# Side-chain substitutions at the interface of a minibinder with TusC

The starting design was a helical minibinder of 63 residues that lay with its first two helices against the sulfurtransferase complex subunit TusC.

Target sequence: MTENANTAKPAKSRITFISRSAPYGNNRANLCLDMALASAVFEQDVNYVFLDDGVYQLLKGQDAAAIQSKTLGNALETLALYGIENVYADQQSLKKRGINRAELLPGMQLIDSDAVAKLIESADTVFNL

Starting binder sequence: SKYFDIYIFPMVYFVAKKNPGESVEDIAEFVKEADEKEFLKQLKKNGFKSQEEFVEAVKEELQ

A model of the two together, with the target as the first chain:
């Protein structure tokens, strides 16, 4: 693989990750997280959005043993550790699933559907897992 | 996009290394789903004739 070989650092891209998978059943939630972490290591501008079933990753105490035994259970802390500050949860996804704010871990900003759409429209690249 | 031009190989490598139970083929497919036409175009610009050739190169780096 040949990269651009000059000494100038590449321009930053804005990348929106849509994490739409529950923390169980498959590895998509972990893959989405690790792709975002890679992007942050390469100094890209990351927006991380929990959507649809992905909002189940944000619950306090849900399947606490599995959360404690897996890195995914600390996704919000891991995102923060890597300097990813633009972390969001879709309000409509939470409402449809009967999840209120008291049930959520801290570390994300609640946004409406218009804001989600703008994050997608303004991104240079969107990953949807 | 410039992201695919510069970081696609290191990204797939990084994710595969952190997820040894996940196939490199599946990881590359997830990255391609972001923009299939641009993904394949950038692979060819960077000397890979196919997605399969790209995946094999990543696997070789993981060894």
């Amino acid at each position: 693989m040949t990269e651009n070989a000059n000494t100038a650092k590449p321009a930053k891209s804005r990348i929106t990750f849509i994490s739409r998978s529950a923390p169980y059943g498959n590895n998509r939630a972990n893959l989405c997280l690790d792709m975002a972490l890679a992007s942050a290591v390469f100094e890209q501008d990351v927006n991380y959005v929990f959507l649809d079933d992905g909002v189940y990753q944000l619950l306090k105490g849900q399947d606490a043993a599995a959360i404690q035994s897996k890195t995914l259970g600390n996704a919000l802390e891991t995102l923060a550790l890597y300097g990813i500050e633009n972390v969001y949860a879709d309000q409509q996804s939470l409402k449809k699933r009967g999840i209120n704010r008291a049930e959520l871990l801290p570390g994300m900003q609640l946004i409406d559907s218009d804001a989600v759409a703008k994050l997608i429209e303004s991104a240079d690249t969107v990953f949807n897992l | 996009s410039k992201y695919f031009d510069i970081y696609i190989f290191p990204m797939v490598y990084f994710v595969a290394k952190k997820n040894p139970g996940e196939s490199v083929e599946d990881i590359a497919e997830f990255v391609k789903e972001a923009d299939e036409k641009e993904f394949l175009k950038q692979l060819k610009k960077n000397g890979f004739k196919s997605q399969e050739e790209f995946v094999e190169a990543v696997k070789e780096e993981l060894q």

Along binder helix 1, P10, M11, F14 and V15 covered a largely hydrophobic target helix running from D34 to F42, with M11 also reaching target strand residue F127. Binder K18, N19 and E22 made polar contacts with target D34 and N27. From helix 2, F30 rested on target R28 and L31, while V31 and A34 met target F127.

All structures and effects on binding described here were predicted by a model, not measured in a laboratory. Each mutant was built on, and compared with, the best design so far, termed the incumbent.

## Helix 2 and the start of helix 1

The first mutant, F30L, was predicted to bind far better than the starting design. Leucine gave up the ring's contacts with target R28 and L31 and settled against target M35, while binder Y7 gained a contact with target Q44. The smaller aliphatic side chain may have let helix 2 seat more comfortably. F30L became the incumbent.

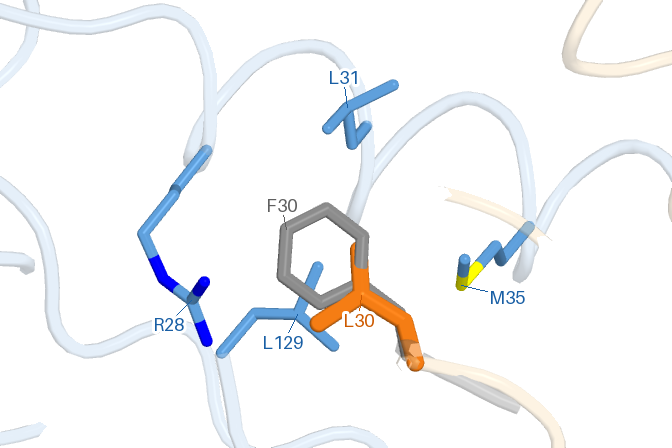
F30L near target R28, L31 and M35, with the old side chain gray, the new one orange and target residues blue. Throughout, dashed lines are the polar contacts of just the one model drawn; the description keeps to bonds found in a majority of the models.

A34I greatly underperformed the incumbent in silico. Alanine had rested on target F127, whereas isoleucine met target M35 in a shifted pose, and binder Y7 lost target Q44. The branched side chain was probably too bulky to sit so near the strand.

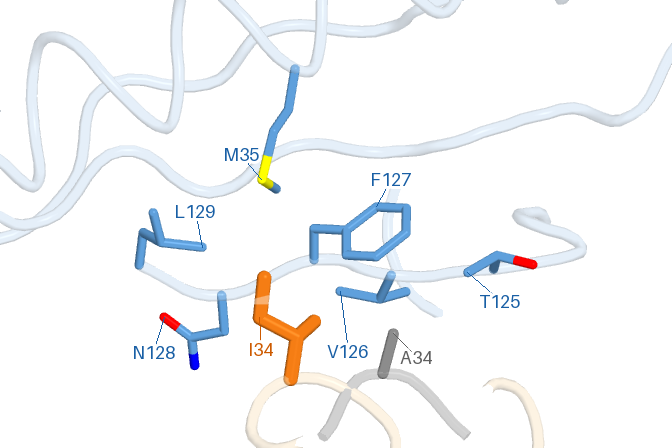
A34I beside target M35 and residues T125 to L129.

Y7L ranked about level with the incumbent and was not retained. Leucine touched target F42 and Q44 just as tyrosine had, suggesting that the aromatic ring was dispensable in this pose.

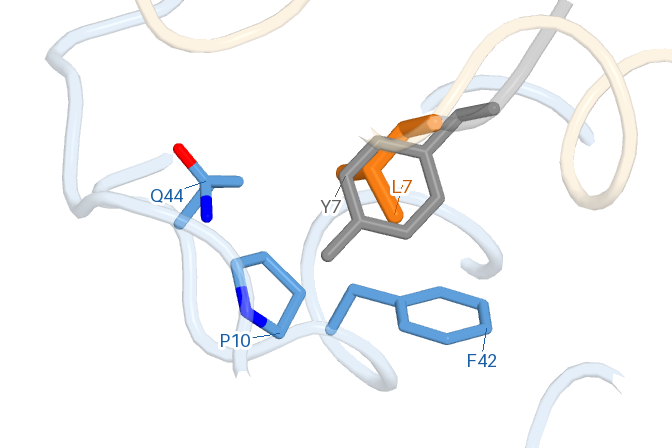
Y7L with target P10, F42 and Q44.

## The edge of the target strand

D35N was expected to help binding. The aspartate, in the loop after helix 2, had made no lasting contact, but asparagine hydrogen-bonded to the backbone of target V126 and lay against target F127. Unlike a carboxylate, an amide can donate a hydrogen bond, which plausibly suited the strand edge. The pose shifted, bringing binder F4, I8 and F14 onto target F42, F127 and V41, respectively, while binder Y7, N19 and L30 left target Q44, N27 and M35. The incumbent now carried F30L/D35N.

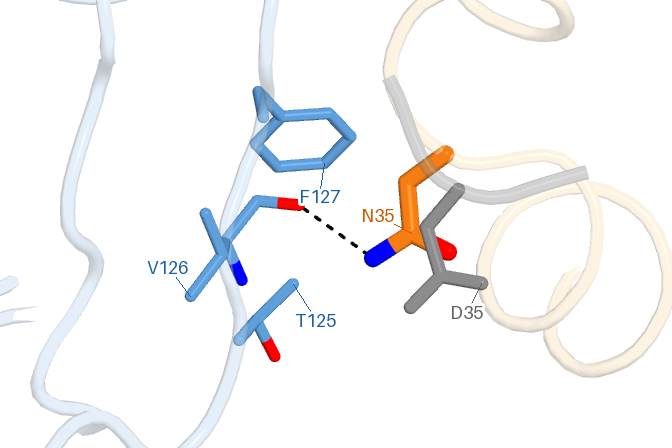
D35N by target T125, V126 and F127, with the old binder laid onto the new pose.

With E38T, predicted binding was essentially unchanged, and the incumbent stood. Both side chains leaned on target T125 from helix 3, so the charge seemed to matter little.

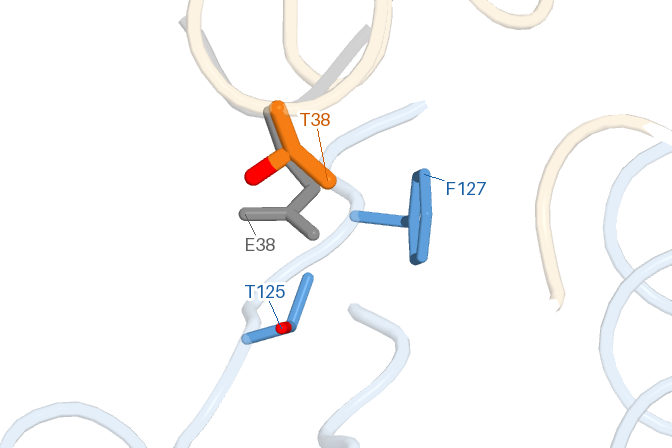
E38T next to target T125 and F127.

Y7F likewise made little difference in silico and was set aside. In the new pose, tyrosine had hydrogen-bonded to target S13 and T125 and touched target I15. Phenylalanine lacked the hydroxyl and held no persistent contact, so those interactions apparently contributed little net benefit.

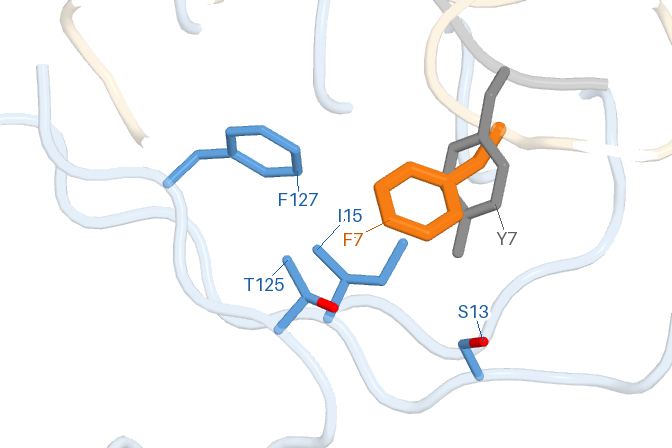
Y7F among target S13, I15, T125 and F127.

## The central face of the target

The N19F mutant was far less likely to bind, by the model. Asparagine had hydrogen-bonded to target N30 and D34 and rested on target L31, whereas phenylalanine only grazed target D34 and T71. Binder F14, V15 and E22 also lost contacts with target L37, M35 and L31. A large nonpolar ring evidently could not replace the amide at this polar patch.

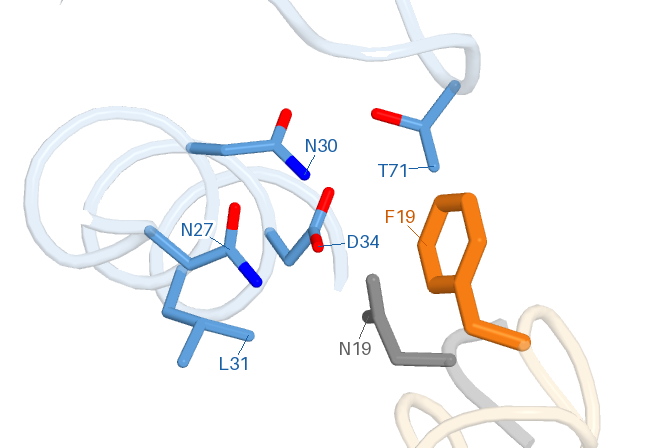
N19F with target N27, N30, L31, D34 and T71.

A34K ranked far worse than the incumbent. By this stage, alanine sat against target F127 and L129, and its backbone hydrogen-bonded to that of target N128. Lysine kept none of this, probably being too long for the space. The pose moved, and binder Y7, I8 and M11 lost target I15, F127 and F17, although binder K18 and N19 regained polar contacts with target D34 and N27.

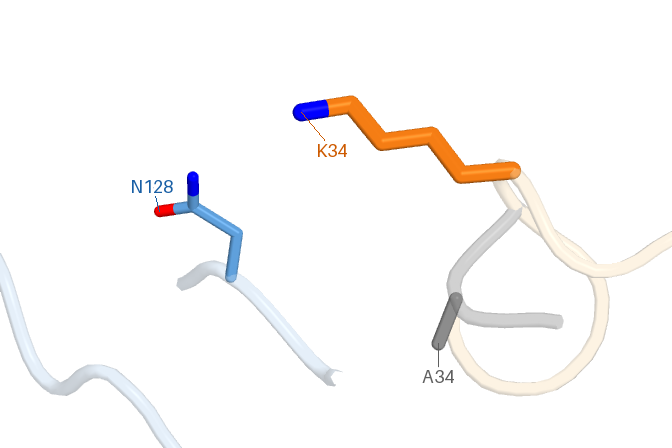
A34K near target N128, with the old binder laid onto the new pose.

F14W was expected to hurt binding severely. Phenylalanine had covered target L37, A38 and V41; tryptophan kept the first two but exchanged V41 for the charged D34, and binder M11 lost target F17. The indole may have been too large for this patch.

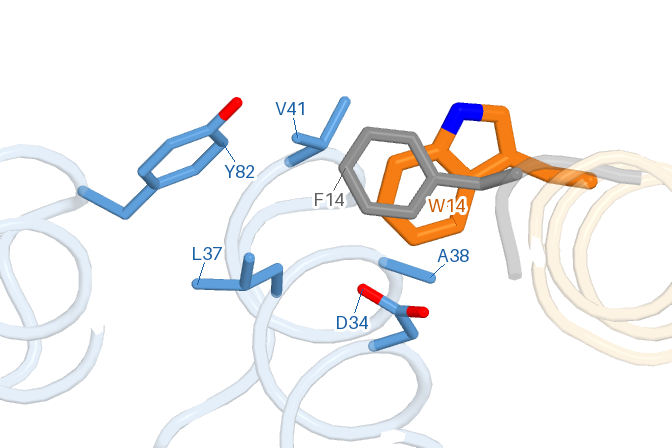
F14W against target D34, L37, A38, V41 and Y82.

For A34T, the model predicted far worse binding. Threonine still touched target F127, N128 and L129, but the backbone hydrogen bond disappeared, as did the contact of binder E22 with target L31. Together with isoleucine and lysine, this suggested that even modest added bulk held helix 2 away from the strand.

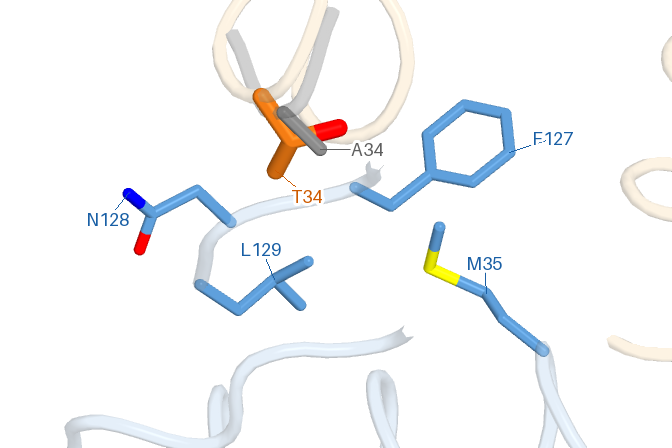
A34T alongside target M35, F127, N128 and L129.

V15I underperformed in silico. Isoleucine kept target D34 and M35 and added L31, and binder K18 formed a salt bridge with target D34. However, binder M11 lost target F17, and binder N19 lost its hydrogen bond to target N30. The extra carbon may have nudged helix 1 out of place.

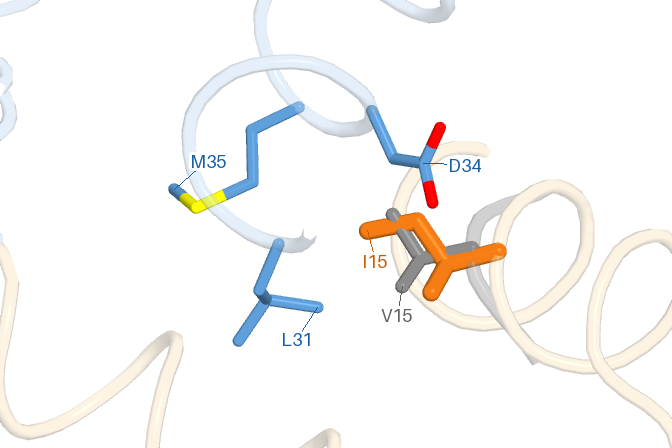
V15I facing target L31, D34 and M35.

## The N-terminal region and the flanks of the site

The double mutant I6S/Y7L was more likely to bind, by the model. Serine gave up isoleucine's contact with target Q44. Leucine traded tyrosine's hydrogen bonds for nonpolar packing on target I15 and F127, while binder N19 and E22 lost target L31. Y7L alone had been neutral, but in an earlier pose, so neither substitution could be given sole credit. Both joined the incumbent.

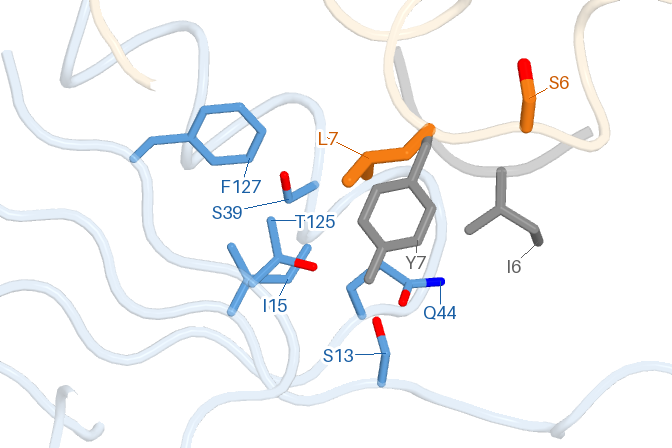
I6S/Y7L with target S13, I15, S39, Q44, T125 and F127.

M11Y/E38D ranked worse. Methionine had reached target F17, M35 and F127; tyrosine lost F17, but touched target A38 and hydrogen-bonded to target S39. Binder L7 moved from target I15 and F127 to target P10, F42 and Q44, and binder I8 left F127. Aspartate kept the contact with target T125. The rigid tyrosine may have crowded the core, although neither substitution was tested alone.

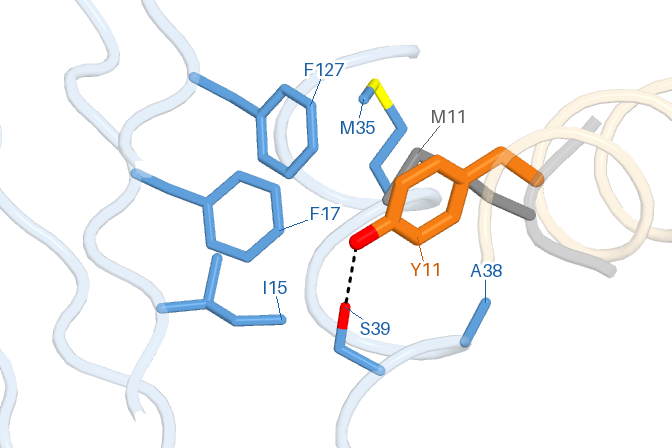
M11Y amid target I15, F17, M35, A38, S39 and F127.

E33F was expected neither to help nor to hurt, and was not adopted. A salt bridge to target R28 gave way to ring packing on target R28 and L129, apparently an even trade.

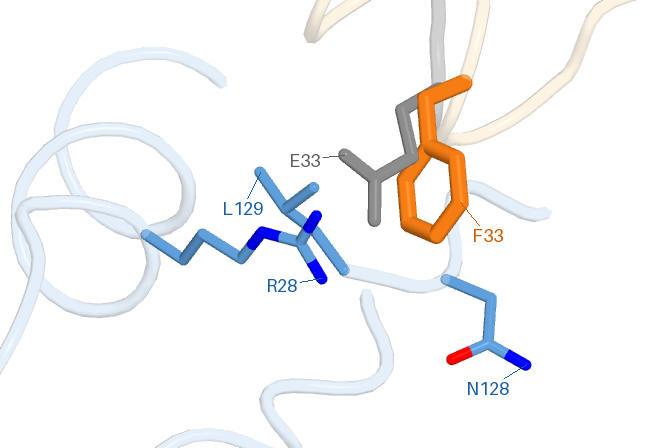
E33F by target R28, N128 and L129.

S6W performed on a par with the incumbent in silico, and serine stayed. Neither residue engaged the target consistently. Binder L7 moved from target I15 and F127 to F42, binder F4 left F42, and binder M11 gained target A38. The unchanged outcome implied some latitude in where L7 packed.

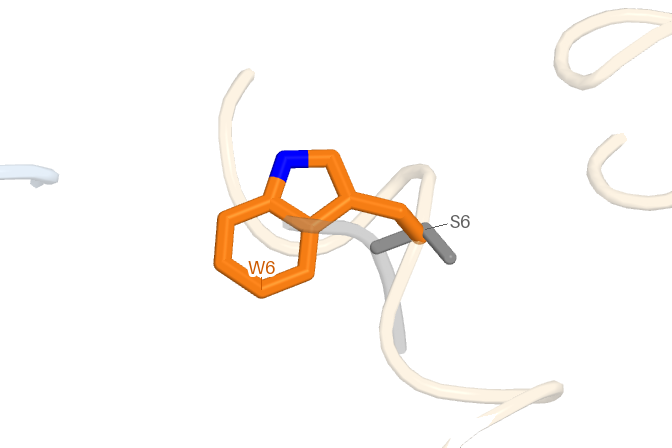
S6W, with no target residue close enough to be drawn.

Predicted binding was also similar for F4W, which was not kept. Either ring lay on target F42, so this loop position seemed to have room to spare, although binder L30 lost its contact with target L31.

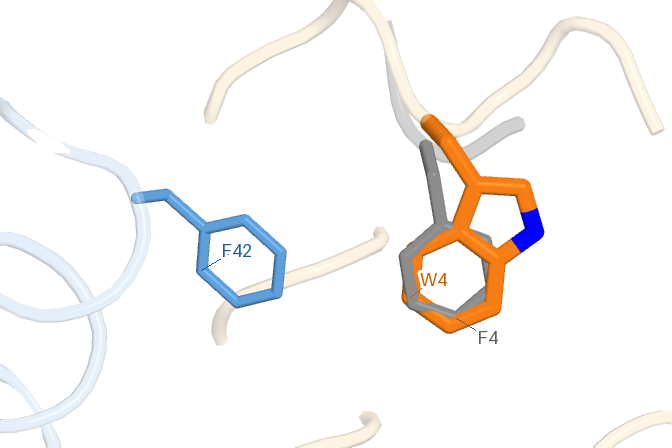
F4W against target F42.

N35M was predicted to bind far worse. The model could not place this mutant with confidence, leaving its contacts unknown. A methionine side chain cannot reproduce asparagine's hydrogen bond to the target V126 backbone, which was a plausible cause.

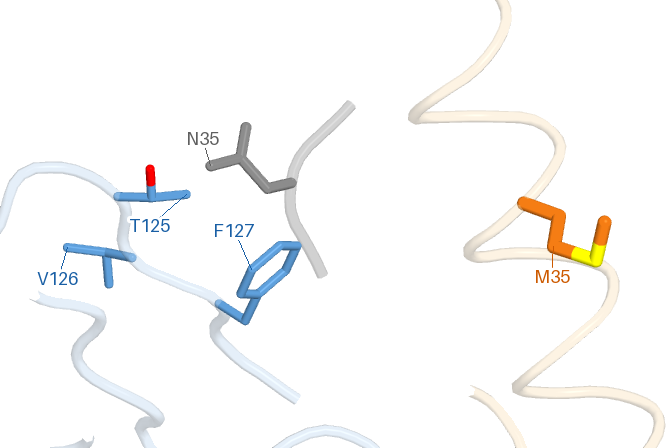
N35M near target T125, V126 and F127, with the mutant laid onto the earlier design's pose.

F14L/E33V ranked alongside the incumbent without replacing it. Leucine kept target A38 and V41 and exchanged L37 for F42, while valine lost the salt bridge and only brushed target R28. Neither the ring nor the salt bridge appeared essential, though opposing effects could have cancelled.

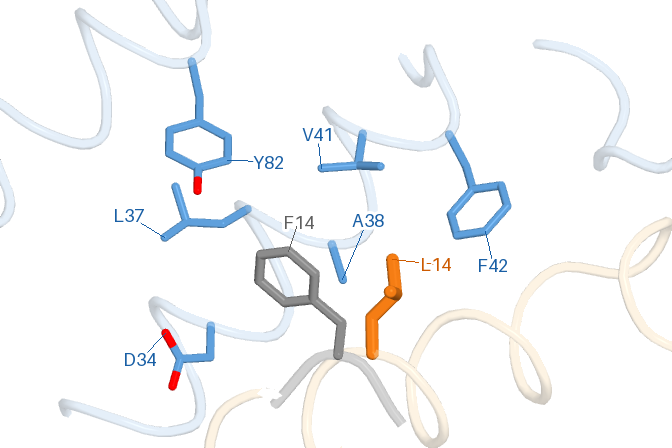
F14L over target D34, L37, A38, V41, F42 and Y82.

D5T left the mutant about as likely to bind, by the model, and was not carried forward. Aspartate had skimmed target K9, and threonine touched target A8 instead, a peripheral exchange of little apparent consequence.

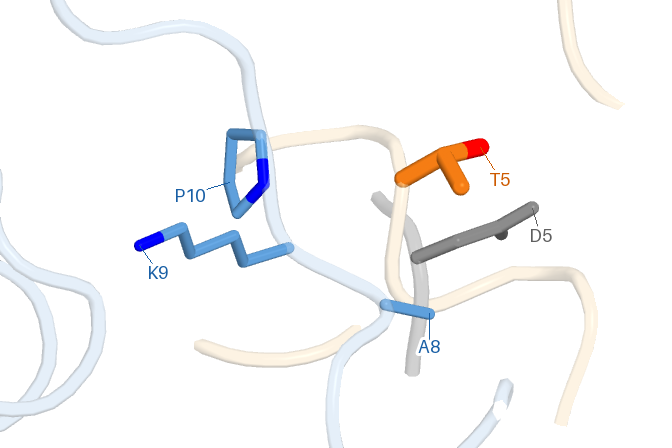
D5T beside target A8, K9 and P10.

## What TusC asks of a binder

The best design carried I6S/Y7L/F30L/D35N. It ranked far better than the start, and its interface was predicted with confidence.

Final binder sequence: SKYFDSLIFPMVYFVAKKNPGESVEDIAELVKEANEKEFLKQLKKNGFKSQEEFVEAVKEELQ

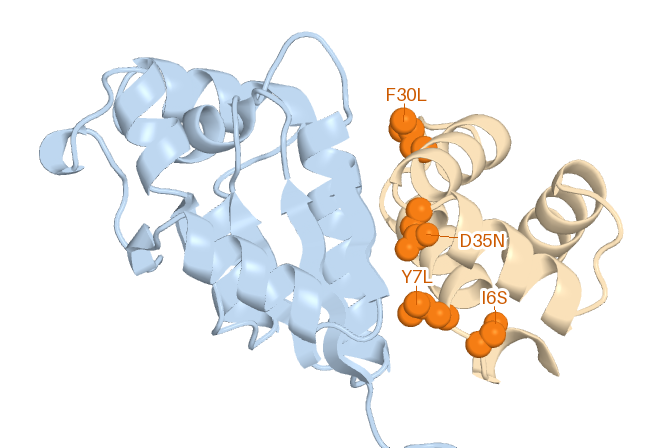
The final complex, with the target pale blue, the binder pale orange and side chains that differ from the start as orange spheres.

The predictions favored moderately sized hydrophobic residues across the target's helix and neighboring strands. Binder M11 reached target F17, M35 and F127, V15 met target D34 and M35, and F14 covered target L37, A38 and V41. Leucine was strongly preferred to phenylalanine at binder position 30, and leucine at 7 was favored in combination with serine at 6.

At the strand edge, the model favored alanine at binder position 34, close enough for backbone pairing with target N128, and asparagine at 35, bonded to the target V126 backbone. Across the site, it favored keeping binder N19 as a hydrogen-bonding partner for target N30 and D34. Binder positions 4, 5, 6, 33 and 38 accepted other side chains with little predicted effect.

The predictions argued most strongly against residues larger than alanine at binder position 34, tryptophan at 14, and nonpolar replacements for the asparagines at 19 and 35. They also disfavored isoleucine at 15 and the M11Y/E38D pair. On this target, the model generally preferred a close fit and well-placed amides to added bulk.